An arginine on a helix of the target, a heme-binding protein from Methylobacterium, stands out at this site as a positive charge beside a methionine, a phenylalanine and a tyrosine. The candidates below are variants of an 86-residue minibinder that meets the site with its first and third helices. None of them has been made or tested, so all structures and binding effects are computed predictions.

Target sequence: MAAPVSALPDGDLTLAEATAMVGHAIEEARRLGVVVSVAVCGPQGRLVAFSKMDGAGCMTARGAIGKAVASAISGEPSEIMPPPGDDLYCSVVEGEGTAAFHERGGIPLRRDGILIGAVGVYGEATLVQDLACATAGATAWRGARGSGTRPGLAFA

Starting binder sequence: MLTKKQRKNAYKLIDALWVLQYSLRKAKKYKKEVDSKELDKVIKKLKIELDIYKNMTVDDDIPIEKVYKVRDELEEILIKIDERRQ

Computed backbone of the complex, before any changes:
């Protein structure tokens, strides 16, 4: 028996939310005049949505997904290195084919303090521009849900 | 077949090579439009580092933090160039 959407665990990232985030990240990339790949994944680093803009090189896909994975697993911005001896790097590769990538441009997504996933951006752009696109994507779900009373997303 | 340690080293090496190659490509793109001695210096560093890592194997210790330092040096330069052009 399939659970209705309203019965899914609170804090689960939906496809609609992830797709909106991807779209807003791409809008920011267009505003900046760059081309990027954008990935959104759930809290265990499993991909939910992805897009690669025309003109973004094939290497940008791995980078965007890896940044999202890094941030989703750690709950930190993707540039934060894991503690020494942590084997999370290999476990993602063995299960999902893409290792965590610890470079600026991945942001954890939280709803009421609970990690629900991450956004990662990597493009024909500087790392600051990657992060700007990720930030634009990360704030999009707040507008899509219509609530302005509490921040649903945290940066860093 | 690769051991667990060799596999971990392989992923570090792949990431290092990828970051260095991408950084160099990005730096060369800026160089076509901007005359910068700082950019020239970091391009030389990136080429040297890339050659070093290309000769490493899965049995080597992979000091990936050195790669990130050179990448960060480049990114600071690129940010300054972008700021001057706006």
């Amino acid at each position: 028996m399939a659970a209705p959407v309203s019965a899914l665990p609170d804090g689960d990232l939906t496809l609609a939310e992830a797709t909106a985030m991807v779209g807003h990240a791409i809008e920011e990339a267009r505003r900046l005049g760059v081309v990027v790949s954008v990935a959104v994944c759930g809290p265990q680093g499993r991909l939910v949505a992805f897009s690669k803009m025309d003109g973004a090189g094939c290497m940008t896909a791995r980078g965007a997904i890896g940044k999202a994975v890094a941030s989703a697993i750690s709950g930190e911005p993707s540039e934060i290195m894991p503690p020494p001896g942590d084997d999370l790097y290999c476990s993602v590769v063995e299960g999902e084919g893409t290792a965590a990538f610890h470079e600026r441009g991945g942001i954890p997504l939280r709803r009421d303090g609970i990690l629900i996933g991450a956004v990662g951006v990597y493009g024909e752009a500087t790392l600051v521009q990657d992060l700007a696109c990720a930030t634009a994507g990360a704030t999009a779900w707040r507008g899509a849900r219509g609530s302005g009373t509490r921040p649903g997303l945290a940066f860093a | 077949m690769l051991t667990k340690k060799q596999r971990k080293n392989a992923y570090k090496l792949i990431d290092a090579l990828w970051v260095l190659q991408y950084s160099l490509r990005k730096a060369k793109k800026y160089k076509k439009e901007v005359d910068s001695k700082e950019l020239d210096k970091v391009i030389k560093k990136l080429k040297i580092e890339l050659d070093i890592y290309k000769n490493m194997t899965v049995d080597d210790d992979i000091p990936i933090e050195k790669v990130y330092k050179v990448r960060d040096e480049l990114e600071e330069i690129l940010i300054k160039i972008d700021e001057r052009r706006q």

Every mutation is in the binder, and each candidate is compared with the current lead, initially the starting design.

L78P replaces a helix 3 leucine that only grazes target T126. Should it be adopted, the target is predicted to be held about as tightly. The proline rests against T126, while binder I79 loses contact with target V128. Proline usually strains a helix, but this position appears to tolerate it.

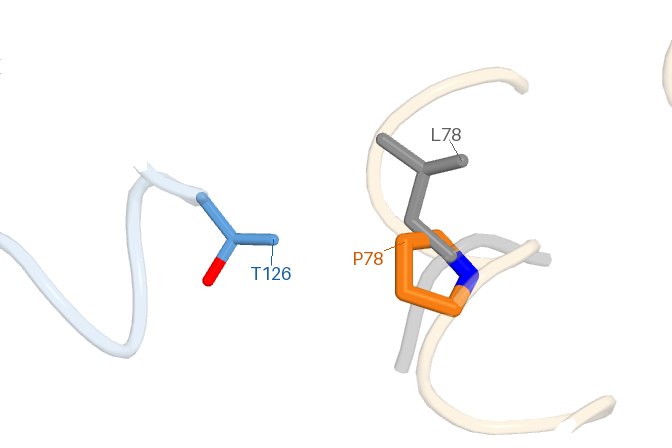
L78P beside target T126, with the old side chain gray, the new one orange and target residues blue. Throughout, dashed lines are the polar contacts of just the one model drawn; the description keeps to bonds found in a majority of the models.

Consider R71H, at a helix 3 arginine that forms a salt bridge with target E103 and lies against target L127. Predicted affinity is neither clearly raised nor lowered. The histidine hydrogen-bonds to E103, which may make up for the salt bridge.

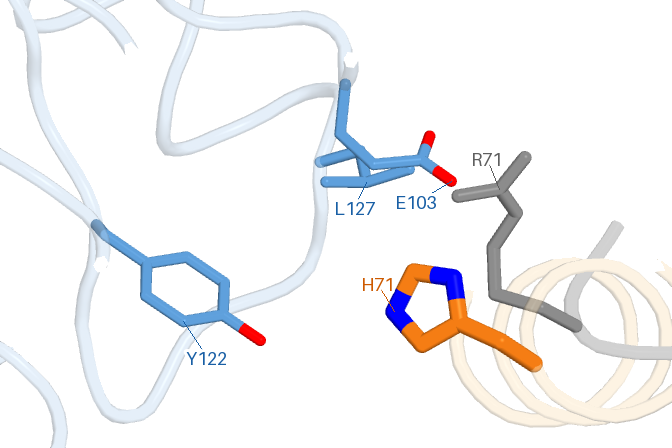
R71H with target E103, Y122 and L127.

W18E puts an acid in place of the helix 1 tryptophan that sits against target M59, R62, G63, F101 and Y122. The prediction: likely a poorer binder than the current lead. No reliable bound arrangement emerges. Even with R62 nearby, a carboxylate is presumably a poor substitute for a ring on this largely nonpolar patch.

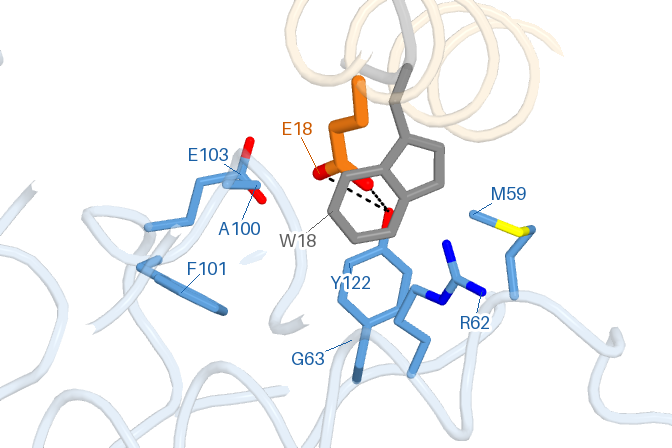
W18E with target M59, R62, G63, F101 and Y122.

I79Y enlarges a helix 3 residue that touches target V128. If you make this mutation, predicted binding goes down. The binder cannot be placed with confidence, so it is only a guess that tyrosine is too bulky here.

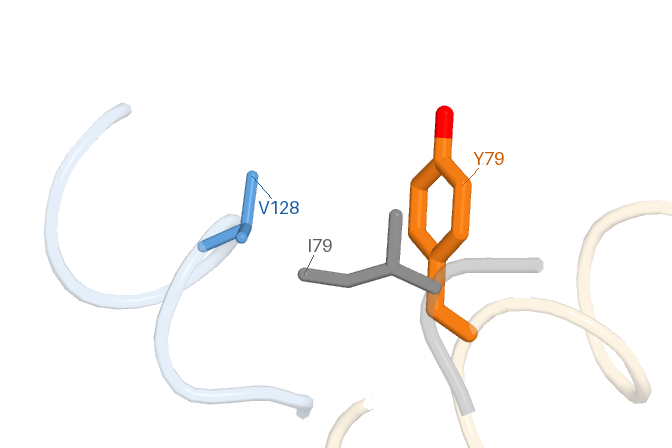
I79Y beside target V128.

E75D shortens a helix 3 glutamate that contacts target T126 and L127 and hydrogen-bonds to the L127 backbone. Relative to the current lead, it seems to leave modelled complex formation unaffected. The aspartate keeps that hydrogen bond, suggesting that the carboxylate matters more than its reach.

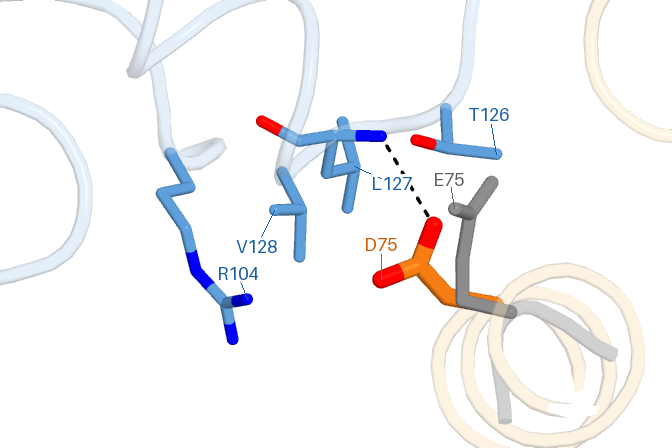
E75D with target R104, T126, L127 and V128.

R71V trades the arginine paired with target E103 for a small, branched side chain. With it, the target is expected to be held more weakly. The modelled complex is too uncertain to show contacts, but valine offers E103 neither a charge nor a hydrogen bond, which may explain the loss.

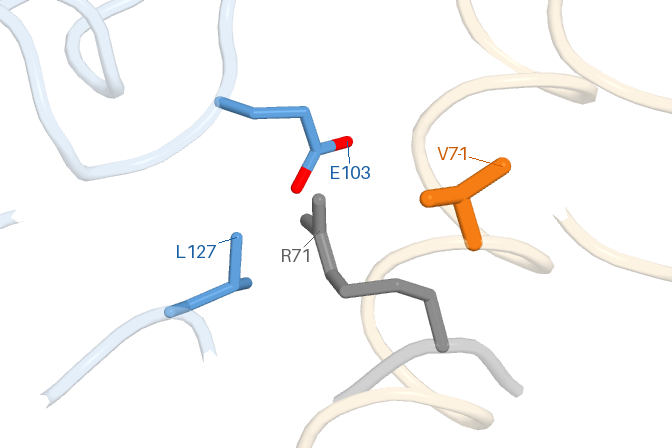
R71V with target E103 and L127.

Consider R71M, which keeps much of the length of the arginine lying against target E103 and L127. Computed affinity is lowered, and again there is no dependable placement. Taken with valine and histidine, this suggests that length cannot substitute for polarity beside E103.

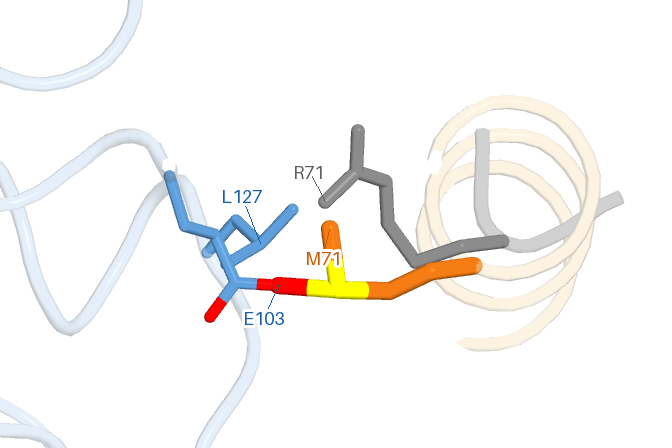
R71M with target E103 and L127.

W18F puts a smaller ring where tryptophan meets target M59, R62, G63, F101 and Y122. The prediction: likely a far better binder, and it becomes the current lead. Phenylalanine covers nearly the same patch. Binder Y11 gains a hydrogen bond to target E94, and binder D15 loses its salt bridge to target R62. Both shifts also accompany the neutral E75D, so a better fit of the compact, nonpolar ring is the likelier cause.

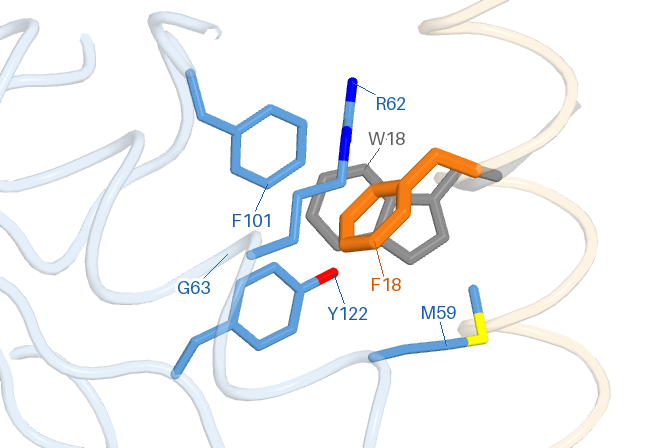
W18F with target M59, R62, G63, F101 and Y122.

I14D, added to the W18F lead, changes a helix 1 isoleucine that just brushes target R62. Make this mutation and predicted binding goes up sharply. The aspartate forms a salt bridge with R62, and binder D15 gains a hydrogen bond to target H102. Giving the arginine a charged partner probably accounts for the gain. The current lead is now I14D/W18F.

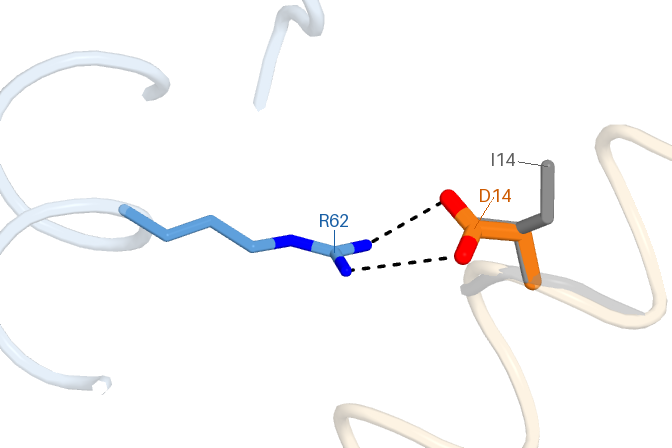
I14D beside target R62.

E75L removes the carboxylate that hydrogen-bonds to the backbone of target L127. Relative to the current lead, it seems to strongly disfavor complex formation in the model. The leucine hardly reaches target E79 and L127, and the binder shifts: its Y22 moves onto target R62 and G63, while its K8, Y11 and K12 each lose contact with part of the target. The backbone bond, which aspartate preserves and leucine cannot make, may hold the binder in register.

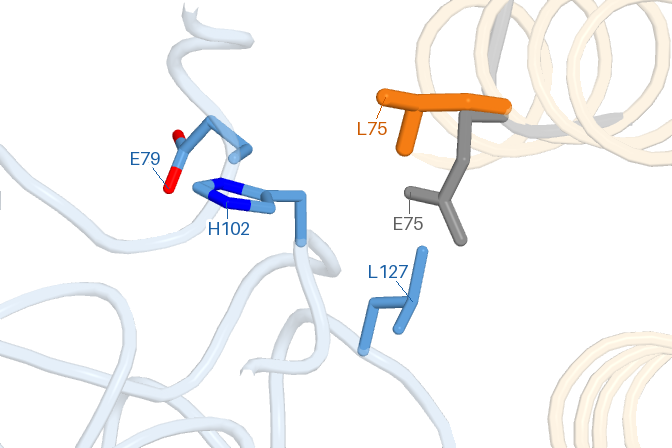
E75L with target E79, H102 and L127, the old binder overlaid on the new pose.

L78H alters a leucine that, in the current lead, rests on target T126. Should it be adopted, the predicted hold on the target weakens. Histidine touches both target A125 and T126, while binder I79 parts from target V128. That contact also disappears with the neutral L78P, so the contacts do not readily explain the result.

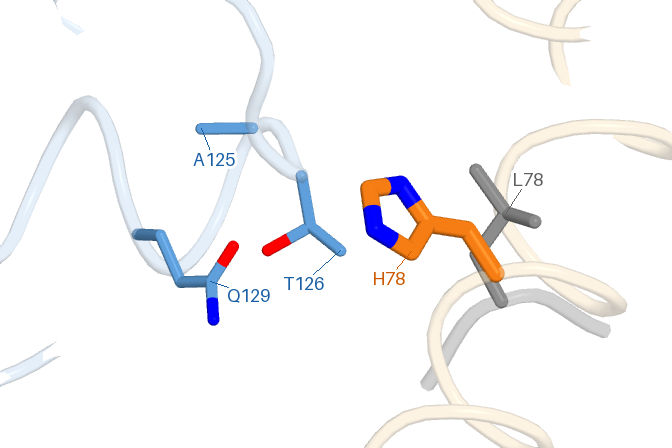
L78H with target A125, T126 and Q129.

Consider L78S, a small polar replacement for the same leucine on target T126. Predicted affinity is about unchanged. Serine makes only marginal contact, and binder E75 gains a hydrogen bond to the backbone of target V128. Together with proline, this suggests that the leucine's packing is dispensable.

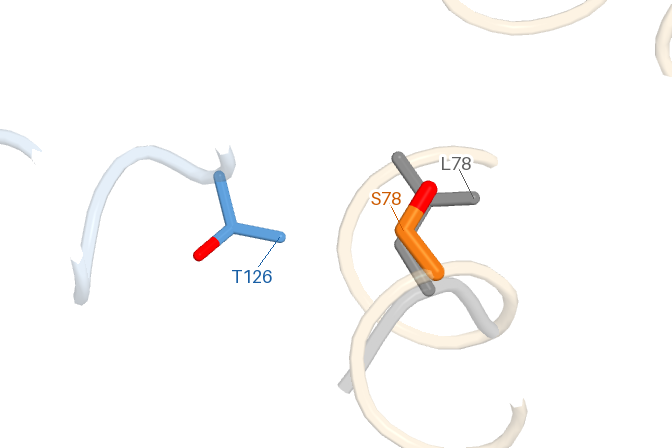
L78S beside target T126.

K4N removes a charge early in helix 1, where the lysine has only a glancing contact with target D87. The prediction: likely on par with the current lead. Asparagine finds no lasting partner, so this position probably contributes little.

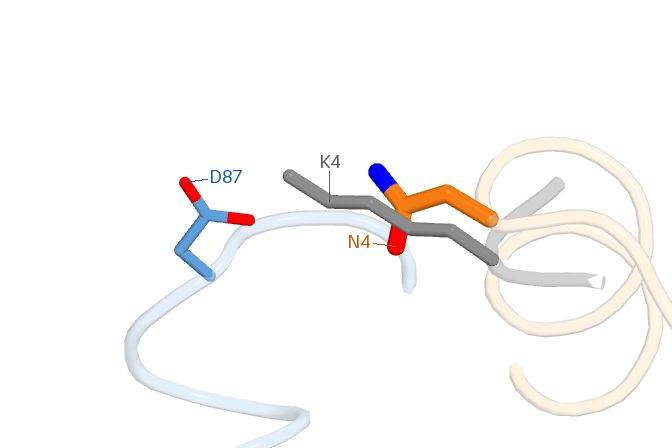
K4N beside target D87.

D15K reverses the charge of a helix 1 aspartate that lies against target P84 and hydrogen-bonds to target H102. If you make it, computed binding drops steeply. The lysine touches target P84 and F101 and forms a salt bridge with target E103, but the H102 bond is gone, and binder F18 and V19 lose contact with target G63 and F101, respectively. The new ion pair apparently cannot repay that disruption.

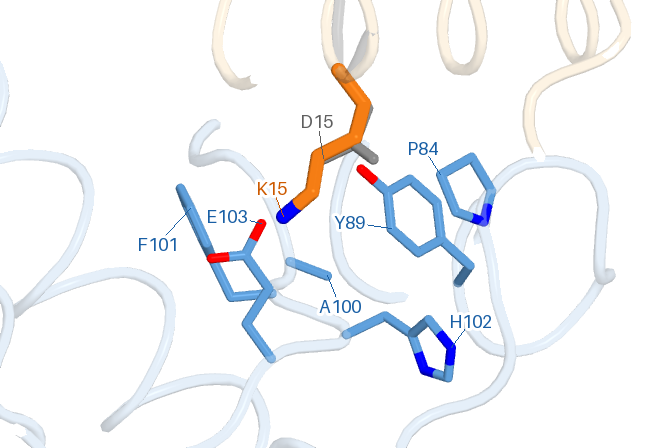
D15K with target P84, Y89, F101, H102 and E103.

Y22G strips away a helix 1 side chain that contacts target M59, T60 and Y122. It seems to favor complex formation in the model, making I14D/W18F/Y22G the current lead. Glycine scarcely meets the target, but binder Q21 now settles against target M59 and binder K26 against target A125. Removing the ring may let the helix sit closer, outweighing glycine's usual cost to helix stability.

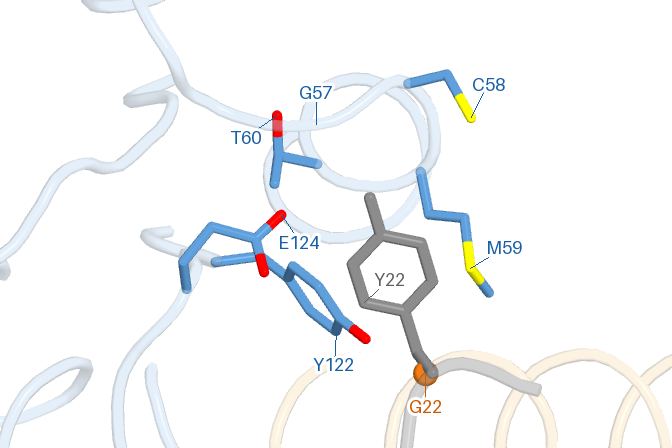
Y22G with target M59, T60, Y122 and E124.

Y11F deletes the hydroxyl of a helix 1 tyrosine that lies across target Y89, C90, V93 and E94 and hydrogen-bonds to E94. Should it be adopted, the target is expected to be held about equally tightly. Phenylalanine keeps the same neighbors without the hydrogen bond, implying that the ring does most of the work.

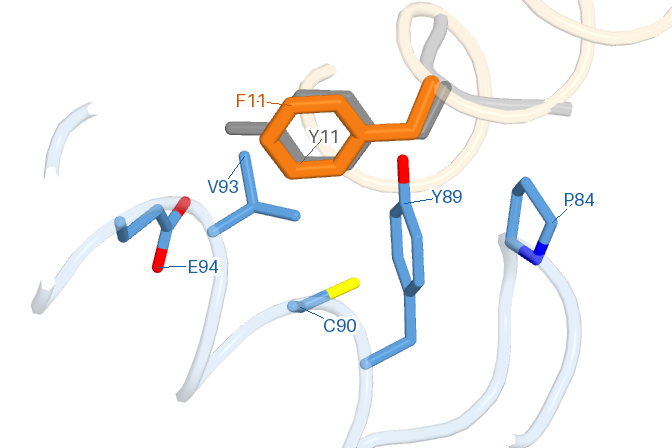
Y11F with target P84, Y89, C90, V93 and E94.

Consider M56K, at a binder loop position with no persistent target contact. Predicted affinity is essentially unmoved. The lysine likewise stays clear of the target, which probably explains the indifference.

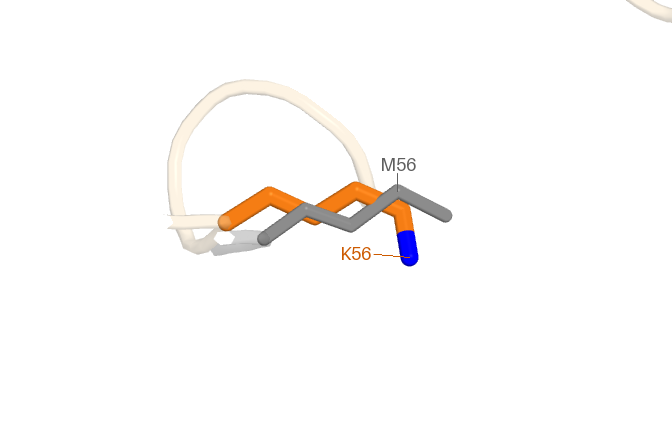
M56K, with no target residue close enough to draw.

R71K keeps the positive charge of the arginine that pairs with target E103. The prediction: likely on par with the current lead, which stays in place. Lysine only skims target E103 and L127. Since histidine is also tolerated and valine and methionine are not, a polar or basic group near E103 seems to suffice without a firm salt bridge.

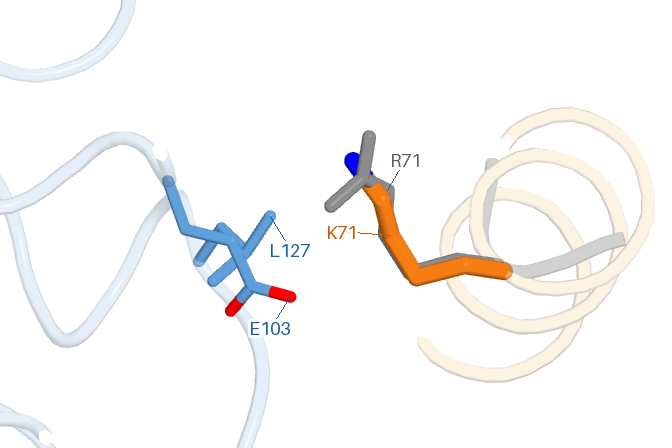
R71K with target E103 and L127.

The best design overall is I14D/W18F/Y22G. It is predicted to bind far better than the start, and its interface is modelled with confidence.

Final binder sequence: MLTKKQRKNAYKLDDALFVLQGSLRKAKKYKKEVDSKELDKVIKKLKIELDIYKNMTVDDDIPIEKVYKVRDELEEILIKIDERRQ

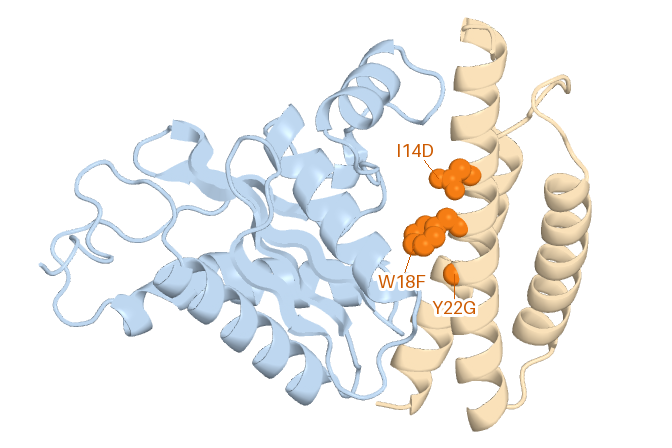
The final complex, with the target pale blue, the binder pale orange and the changes I14D, W18F and Y22G as orange spheres.

On binder helix 1, the predictions favor a compact aromatic at position 18, against target M59, R62, F101 and Y122, and an aspartate at 14 to pair with R62. They also favor keeping aspartate at 15 for target H102, and prefer glycine to tyrosine at 22, although other small residues there are untested. Either tyrosine or phenylalanine serves at 11. Binder R7, K8 and R25 form modelled salt bridges with target E94, D87 and E124, respectively, but no candidate probes their worth.

On binder helix 3, the predictions favor an acid at 75 to accept a hydrogen bond from the backbone of target L127, and arginine, lysine or histidine at 71 near target E103. Binder positions 4 and 56 look permissive, and 78 accepts proline or serine. The choices to avoid, as computed, are above all lysine at 15 and leucine at 75, followed by glutamate at 18, nonpolar residues at 71, histidine at 78 and tyrosine at 79.